The target was a PucR C-terminal helix-turn-helix domain-containing protein from Pseudomonas.

Target sequence: MYDNAQDEQSWLPTNLEDARRIHRRVLGTLTDYDAQQGGQLQHTLLVFLQQNRSWQKAADRLNVHKQTLVYRIRRIEEISGRSLDPAEDVAVLWIALRAGQIARIME

Starting binder sequence: SHSKRSGRRSRDELKEEMLELQFEMLALVAKLLKNGKGNGKNDDDFKELQRAMDDFEKVAYDDQDEDALYRARKKLKKVLKKIRDA

A model of the two together, with the target as the first chain:
């Protein structure tokens, strides 16, 4: 059983070191998978969330069929260990994505 | 005699405030996402916040002018307050 001490403070960064840590903890496996496989699952996740989880708008923006987006979202959920249904998981994924962007800009 | 400098201290203060604002933006986004999809106002607020974050990151990335950074910070605080109060 994983540690249940992961409440709001564990995934909402308050400084740059937190942002790096949270990005790695939440999305590190997804980032590594994309790097090794030449994939775009992290980008797909970002676009899906930017389109507020609209399947049609995200598929159009990514220029892929909806079936491809469905497959990619399943892979994202499997690799990240989080679902894109519960609002809390969605918030964690979004925060981790932006935390990584903030950390990279501030390098 | 010459003199200059000081801008380094002001720049450090701006960087710290920029980080604080970005983390405040993340907290607000978390609230919007937890309130759930299916509210047209939440969708509009989410888009407005995303644009504000993108604009802010653009100015922060360029980091060439402390006055520009200060103005961007002020604008961002305005957007955050507008959405937070709404």
């Amino acid at each position: 059983m994983y540690d249940n001490a992961q409440d709001e403070q564990s995934w909402l960064p308050t400084n740059l070191e937190d942002a790096r840590r949270i990005h790695r903890r939440v999305l590190g496996t997804l980032t590594d998978y994309d790097a090794q496989q030449g994939g775009q699952l992290q980008h797909t996740l970002l676009v899906f969330l930017q389109q507020n989880r609209s399947w049609q708008k995200a598929a159009d923006r990514l220029n892929v069929h909806k079936q491809t987006l469905v497959y990619r979202i399943r892979r994202i959920e499997e690799i990240s260990g989080r679902s894109l249904d519960p609002a809390e998981d969605v918030a964690v994924l979004w925060i981790a994505l932006r935390a990584g962007q903030i950390a990279r800009i501030m390098e | 005699s010459h003199s200059k400098r000081s801008g380094r201290r002001s720049r450090d203060e701006l960087k710290e405030e920029m980080l604080e604002l970005q983390f405040e933006m993340l907290a607000l986004v978390a609230k919007l996402l937890k309130n759930g999809k299916g509210n047209g106002k939440n969708d509009d607020d989410f888009k407005e916040l995303q644009r504000a974050m993108d604009d802010f990151e653009k100015v922060a990335y360029d980091d060439q002018d402390e006055d520009a950074l200060y103005r961007a910070r002020k604008k961002l605080k305005k957007v955050l307050k507008k959405i937070r109060d709404a």

Every structure and every change in binding described here was computed, and none was measured.

Following L19Y+K37I+F46M, the complex with the target was predicted to be less stable. In the starting design, our first incumbent, Leu19 lay against the target's Leu16 and Met106, Lys37 hydrogen-bonded to the backbone of its Asn52, and Phe46 rested on its Trp94. The variant could not be placed reliably on the target, so we could not tell which edit did the harm, and none was kept.

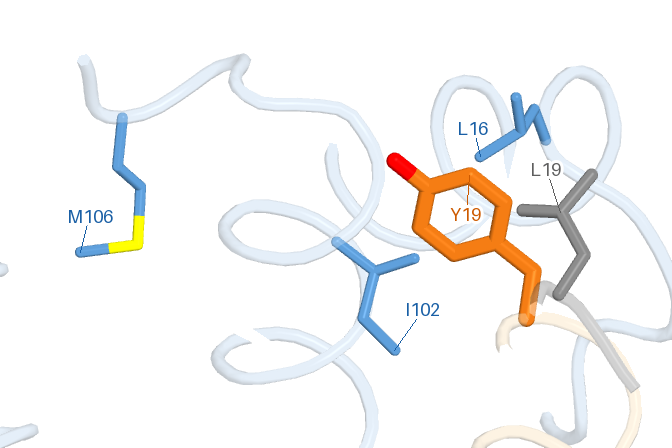
L19Y beside target Leu16, Ile102 and Met106, with the old side chain gray, the new one orange and target residues blue. Dashes in these pictures mark polar contacts in a single prediction; the text goes by what most predictions agree on, which may be fewer bonds.

Relative to the incumbent, K34L+Q50D probably bound better, according to the prediction. On the binder's first helix, Lys34 had formed a salt bridge with target Glu8, whereas leucine settled against target Trp11, Glu88 and Ala91. On the second helix, Asp50 kept the old glutamine's contact with target Trp94, adding a hydrogen bond to it and a salt bridge to target Arg98. Nonpolar packing and charge pairing may both have helped, and both edits went forward.

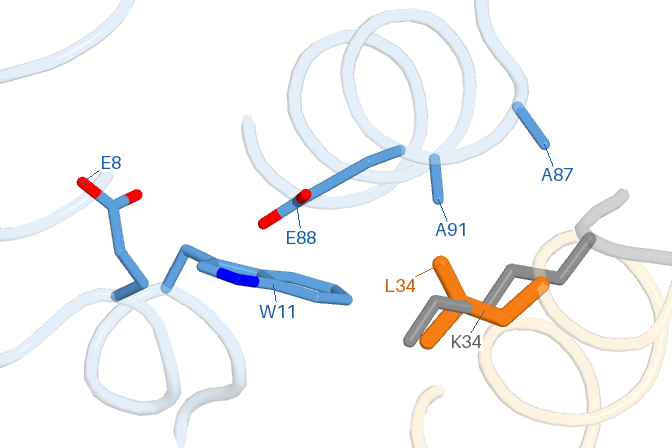
K34L with target Glu8, Trp11, Glu88 and Ala91.

Once R11I+K31Q was introduced, the modelled binder became neither appreciably tighter nor weaker. Both positions lie on the first helix, and neither had a lasting contact with the target before or after, which probably explains why removing their charges mattered so little. The incumbent stayed.

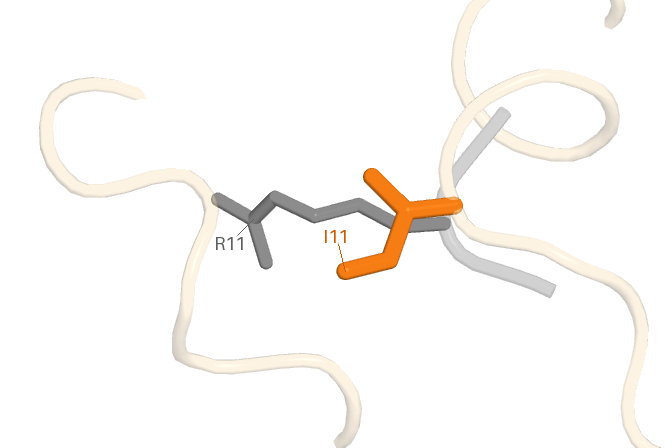
R11I, with no target residue near enough to be drawn.

For A27K+L34K, the computed verdict on binding was strongly unfavorable. Binder position 27 only grazed target Leu12 with either side chain. Returning position 34 to lysine, however, gave up the packing on target Trp11, Glu88 and Ala91 for a faint contact with Glu8. That loss looked the likelier cause, and a new contact between binder Met18 and target Met106 did not rescue the variant.

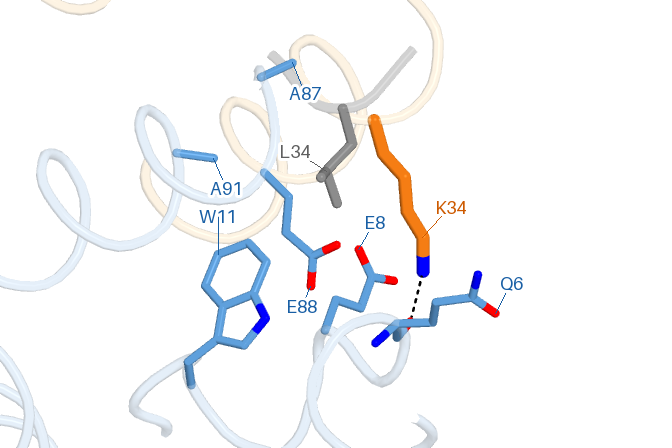
L34K with target Glu8, Trp11, Glu88 and Ala91.

The A27K+K37L+K81E variant, set against the incumbent, was predicted to be a stronger binder. This time Lys27 packed on target Leu12. Leu37, in the binder's loop, just brushed target Asn52, and position 81 on the third helix stayed clear of the target. These modest contacts did not really explain the gain, especially as binder Glu57 lost its salt bridge to target Arg98. All three edits were carried forward, and the tolerance of Lys27 pointed further to L34K as the trouble in the previous variant.

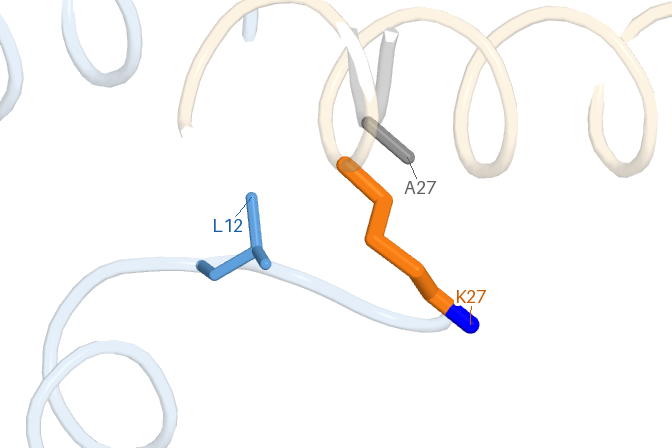
A27K beside target Leu12.

Following F23K+L26N, predicted binding was greatly reduced. On the first helix, Phe23 had covered the target's loop from Pro13 to Asn15, along with Ala19 and Ile102, while Leu26 sat among target Pro13, Trp94, Ile95, Arg98 and Ile102. No trustworthy binding mode emerged, presumably because charged and polar groups are costly to bury against such a largely nonpolar surface. We kept the incumbent.

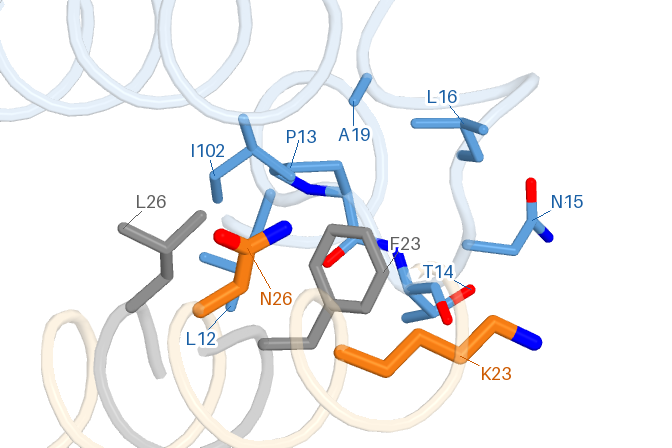
L26N and F23K, laid onto the earlier design's pose, with target Pro13, Thr14, Asn15, Ala19 and Ile102.

With D50Y+E57H, the modelled complex was far less stable. Binder Asp50 had held target Arg98 through a salt bridge and a backbone hydrogen bond, and Glu57 had hydrogen-bonded to target Gln101 and leaned on Ile105. Both acids gave way to rings, and the variant's position on the target became uncertain. Tyrosine could not reproduce the charge pair and may have been too bulky, though its effect was not separated from the histidine's. Neither was retained.

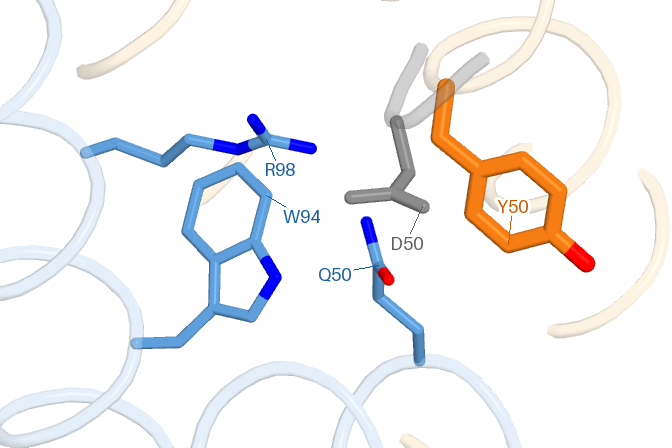
D50Y, laid onto the earlier design's pose, with target Gln50, Trp94 and Arg98.

Compared with the incumbent, L34D+D43V was expected to bind much worse. Binder Asp43, on the second helix, had hardly reached target Asn52, but Leu34 had been nestled among target Glu8, Trp11, Glu88 and Ala91. The prediction gave no dependable arrangement, and the variant was dropped. An aspartate there would plausibly forfeit the nonpolar packing while bringing a negative charge near the target's glutamates.

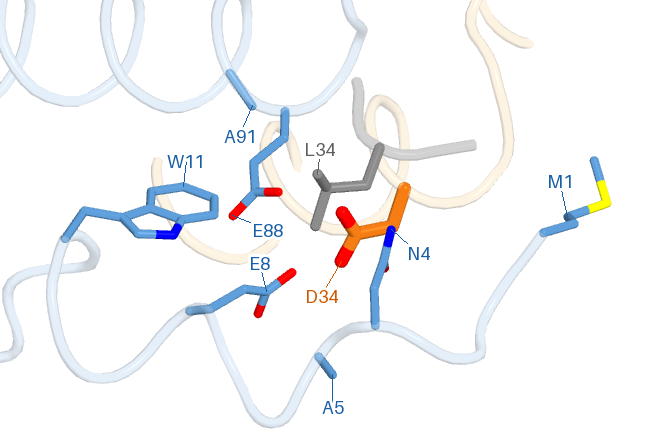
L34D, laid onto the earlier design's pose, with target Glu8, Trp11, Glu88 and Ala91.

Once L33D+L34G was introduced, the design became a far weaker binder in the prediction. Binder Leu33 had lain across target Ala91 and Trp94, next to the patch covered by Leu34. Again no convincing complex formed, and the incumbent stood. Aspartate offers little to a nonpolar surface, glycine has no side chain to pack, and both tend to weaken a helix, so contact and fold may have suffered together.

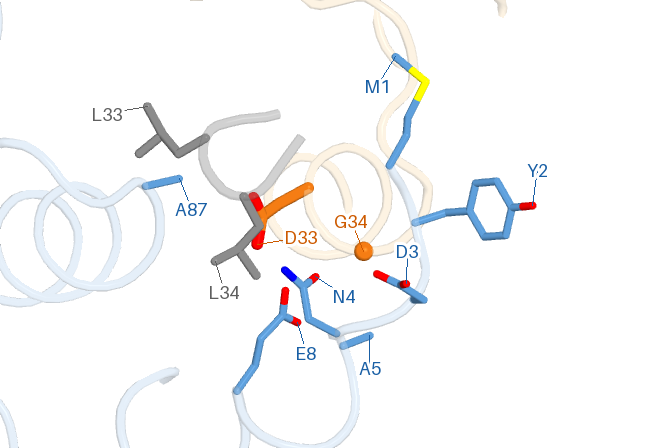
L34G and L33D, laid onto the earlier design's pose, with target residues including Ala5, Glu8 and Ala87.

Looking at L26M+A60I, the predicted verdict was favorable. Met26 kept the leucine's contacts with target Pro13, Ile95 and Arg98, though not those with Trp94 and Ile102. On the second helix, Ala60 had scarcely reached target Ile105, and the larger isoleucine packed against it. Binder Glu57 also regained its salt bridge to target Arg98, while Lys27 and Asp50 lost some contacts. Filling the space beside Ile105 was a plausible source of the gain, but the edits came as a pair, and both joined the incumbent.

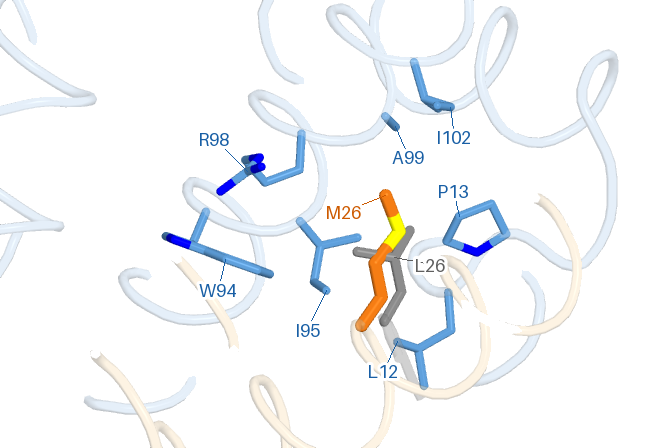
L26M with target Pro13, Trp94, Ile95, Arg98 and Ile102.

The D43Q+M53V+E57L variant was computed to be a stronger binder than the incumbent. Position 43 remained on the fringe of target Asn52, and Val53 packed on target Trp94 and Arg98 as the methionine had. Leu57 surrendered the salt bridge to Arg98 but spread over target Gln101, Ile102 and Ile105, suggesting that this stretch of helix suited a nonpolar partner. Binder Met26 now reached target Trp94 and Ala99, and Asp50 hydrogen-bonded to Trp94. This variant became the incumbent.

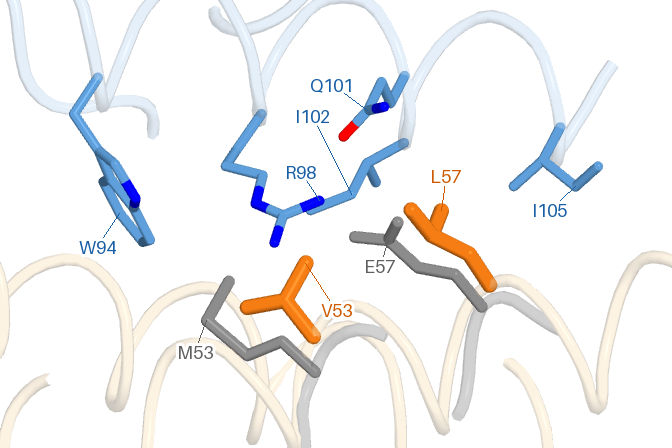
E57L and M53V with target Trp94, Arg98, Gln101, Ile102 and Ile105.

Following Q43K+V53T+F56I, computed binding was reduced. Lys43 put a positive charge near the target's Lys57. Thr53, similar to valine in shape but polar, kept target Arg98 and lost Trp94. Phe56 had lain on target Ile102 and Met106, where isoleucine found no lasting contact. Binder Met26, Val29 and Asp50 also lost interactions with Trp94. Any of these could have contributed, and the edits were discarded.

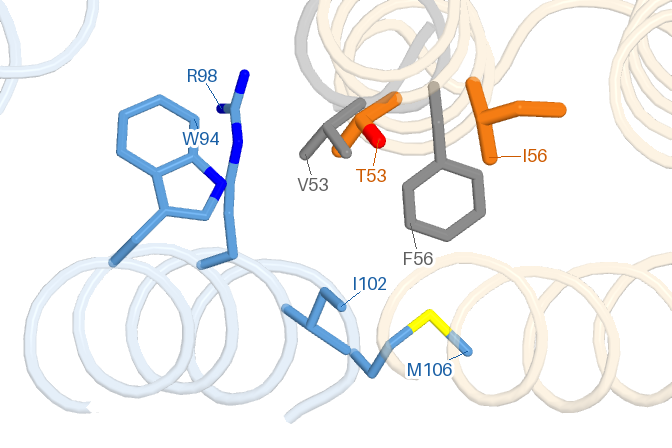
V53T and F56I with target Trp94, Arg98, Ile102 and Met106.

After V29G+K58R, the complex was predicted to be less stable. Binder position 58 made no steady contact as lysine or arginine. Val29 had packed on target Trp94, which glycine only skimmed, and binder Val53 slipped off the same ring. Despite some new contacts elsewhere, thinner cover over the tryptophan, perhaps with a more flexible first helix, seemed the likely cost. The incumbent held.

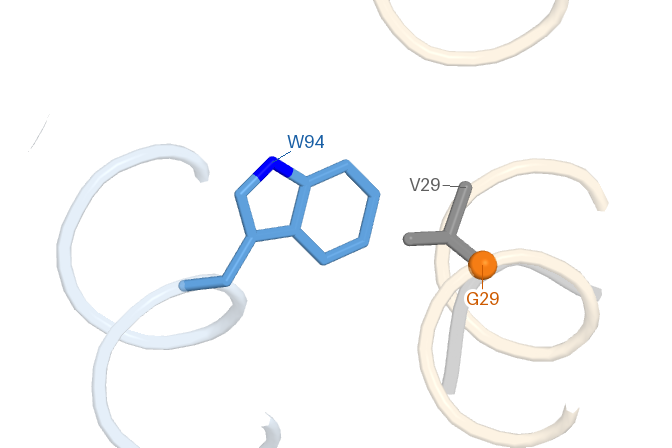
V29G beside target Trp94.

Relative to the incumbent, D50E+F56L probably bound worse in the model. Glu50 preserved the hydrogen bonds to the target's Gln50 and Trp94 and the salt bridge to its Arg98, but lost the backbone hydrogen bond with that arginine. Leu56, like isoleucine earlier, failed to hold target Ile102 and Met106, which suggested that the reach of the phenyl ring mattered. Binder Phe46 also left target Trp94. These seemingly conservative edits were not kept.

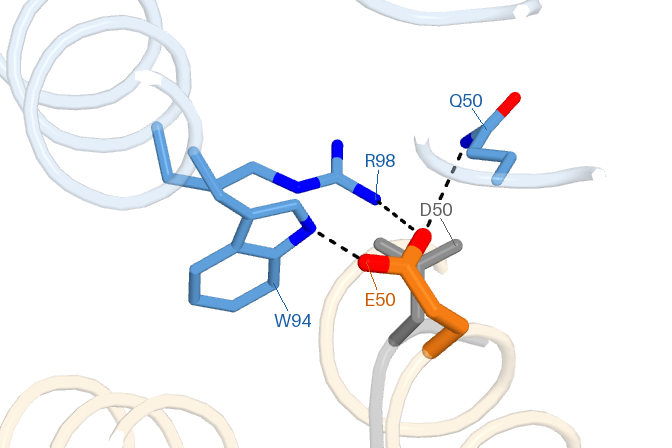
D50E with target Gln50, Trp94 and Arg98.

Once L37E+D54P was introduced, the binder was predicted to become much weaker. In the incumbent, Leu37 had come to rest on target Asn52, a contact that glutamate lost. Binder Asp54 had made a hydrogen bond to target Gln50 and a salt bridge to Arg98, and proline supplied neither. It probably also distorted the second helix, since its neighbors Val53 and Phe56 lost contact with target Trp94 and Ile102, respectively. The variant was set aside.

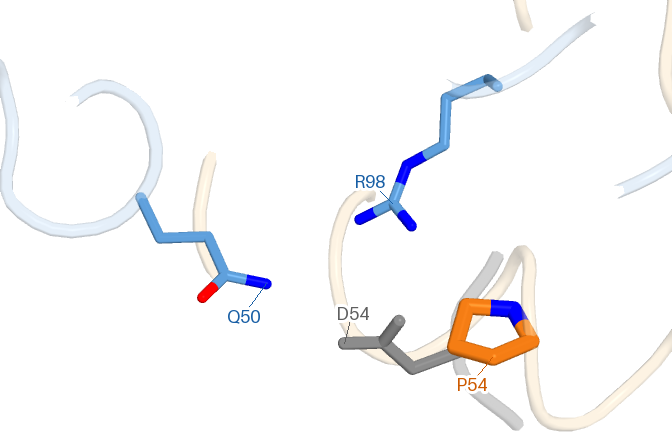
D54P with target Gln50 and Arg98.

For M26Y+L34Q, the modelled verdict was strongly unfavorable. Binder Met26 had fitted among target Pro13, Trp94, Ile95, Arg98 and Ala99, a space that a rigid tyrosine might overfill. Glutamine put a polar group where Leu34 had met target Trp11 and Ala91. With no credible placement of the variant, both explanations remained inferences, and the incumbent was unchanged.

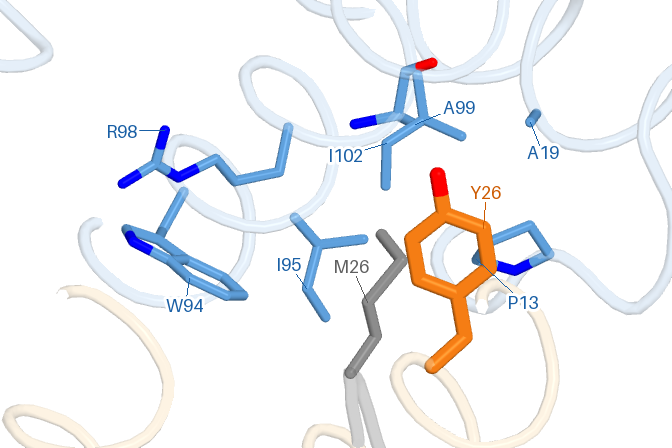
M26Y with target Pro13, Trp94, Ile95, Arg98 and Ala99.

The K15D+M26L+K27R variant was predicted to be a far weaker binder than the incumbent. Binder Lys15 and Lys27 had only light contact with target Met106 and Leu12, respectively, and leucine had packed well at position 26 in earlier designs. Yet the variant could not be positioned with any certainty, a result the old contacts did not explain. It was not carried forward.

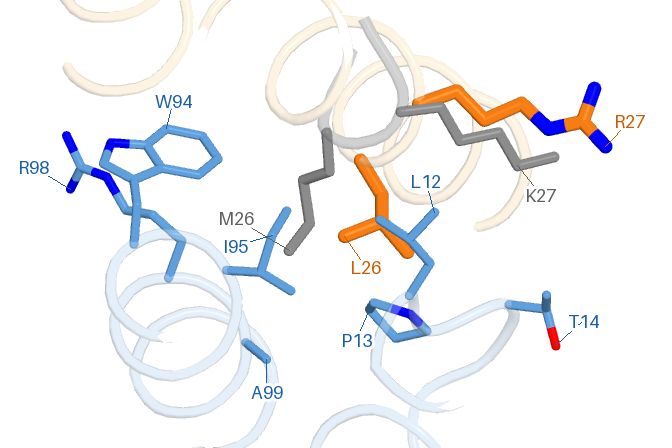
M26L and K27R, laid onto the earlier design's pose, with target Leu12, Pro13, Trp94, Ile95 and Arg98.

Following A30P+F46Y+L57S, expected binding was sharply reduced. Binder Ala30 had sat against target Trp11 and Ile95, Phe46 against Trp94, and Leu57 against Gln101, Ile102 and Ile105. The prediction settled on no reliable complex, and the incumbent remained. Proline could have kinked the first helix, tyrosine added a hydroxyl near the tryptophan, and serine removed most of a packing side chain, but we could not apportion the blame.

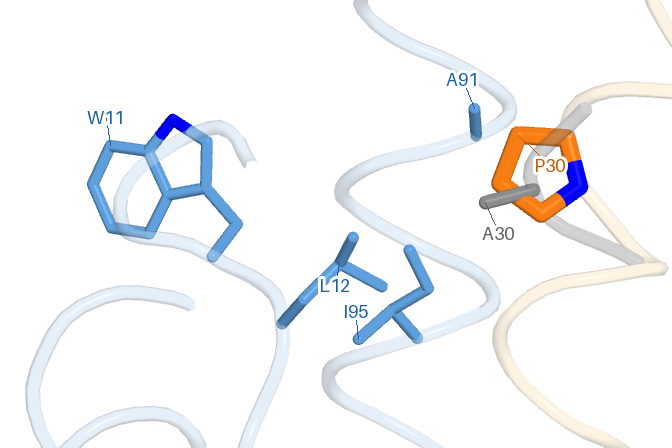
A30P with target Trp11, Leu12, Ala91 and Ile95.

With M26L+V53F, the computed complex was less stable. Leu26 kept most of the methionine's contacts, exchanging target Ala99 for Ile102. Phe53 stayed on target Arg98 but swapped Trp94 for Ile102, while binder Phe56 lost Ile102 and Asp50 lost its packing on Trp94 and its backbone hydrogen bond to Arg98. The larger ring may have crowded its neighbors, although the leucine could also have contributed. Neither edit was adopted.

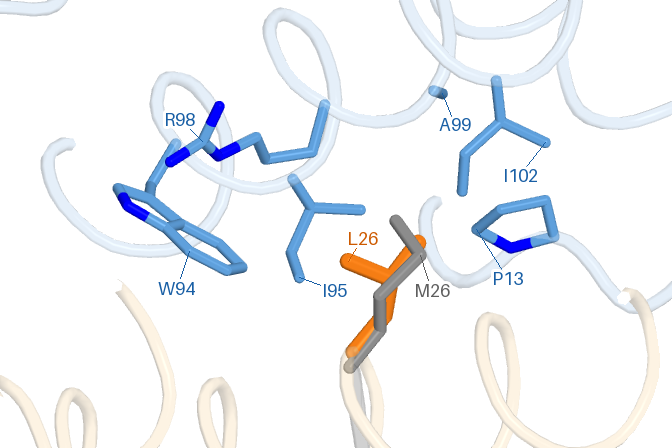
M26L with target Pro13, Trp94, Ile95, Arg98, Ala99 and Ile102.

The best design overall therefore carried L26M+A27K+K34L+K37L+D43Q+Q50D+M53V+E57L+A60I+K81E. It was predicted to bind far better than the starting design, with a confidently modelled interface.

Final binder sequence: SHSKRSGRRSRDELKEEMLELQFEMMKLVAKLLLNGLGNGKNQDDFKELDRAVDDFLKVIYDDQDEDALYRARKKLKKVLEKIRDA

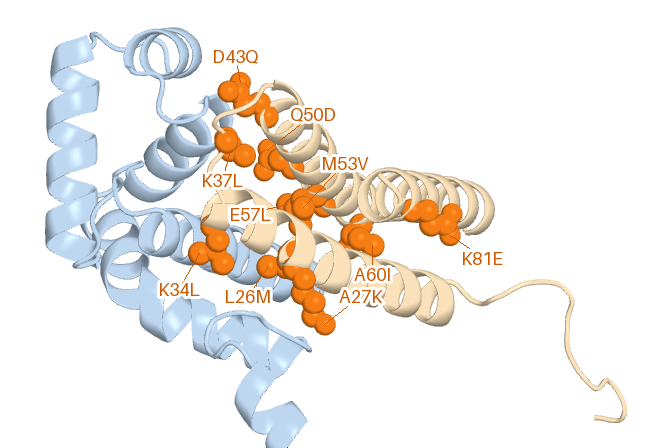
The whole final complex, with the target pale blue, the binder pale orange and the side chains that differ from the start as orange spheres.

So what did this target want from a binder? The predictions favored two helices presenting mostly nonpolar side chains to the target helix that carries Trp94, Arg98 and Ile102. On the binder's first helix, that meant Leu19 against target Leu16 and Met106, Phe23 over the Pro13 loop, a flexible Met26 beside Ile95, a small Ala30 near Trp11, and Leu34 on Trp11 and Ala91. Binder Val29, Leu33, Phe46 and Val53 surrounded target Trp94. Farther along the second helix, the favored residues were an aromatic Phe56 and aliphatic Leu57 and Ile60, together covering target Ile102, Ile105 and Met106. The polar anchor was binder Asp50 and Asp54, short acids that paired with target Arg98 and hydrogen-bonded to target Gln50.

The predictions disfavored variants with polar or charged groups at binder positions 23, 26, 33 and 34, large rings at 26, 50 and 53, smaller side chains at 56, or glycine and proline within the contacting helices. Because edits were always made in groups, these preferences were inferred from combinations, with the most repeated support going to leucine at position 34.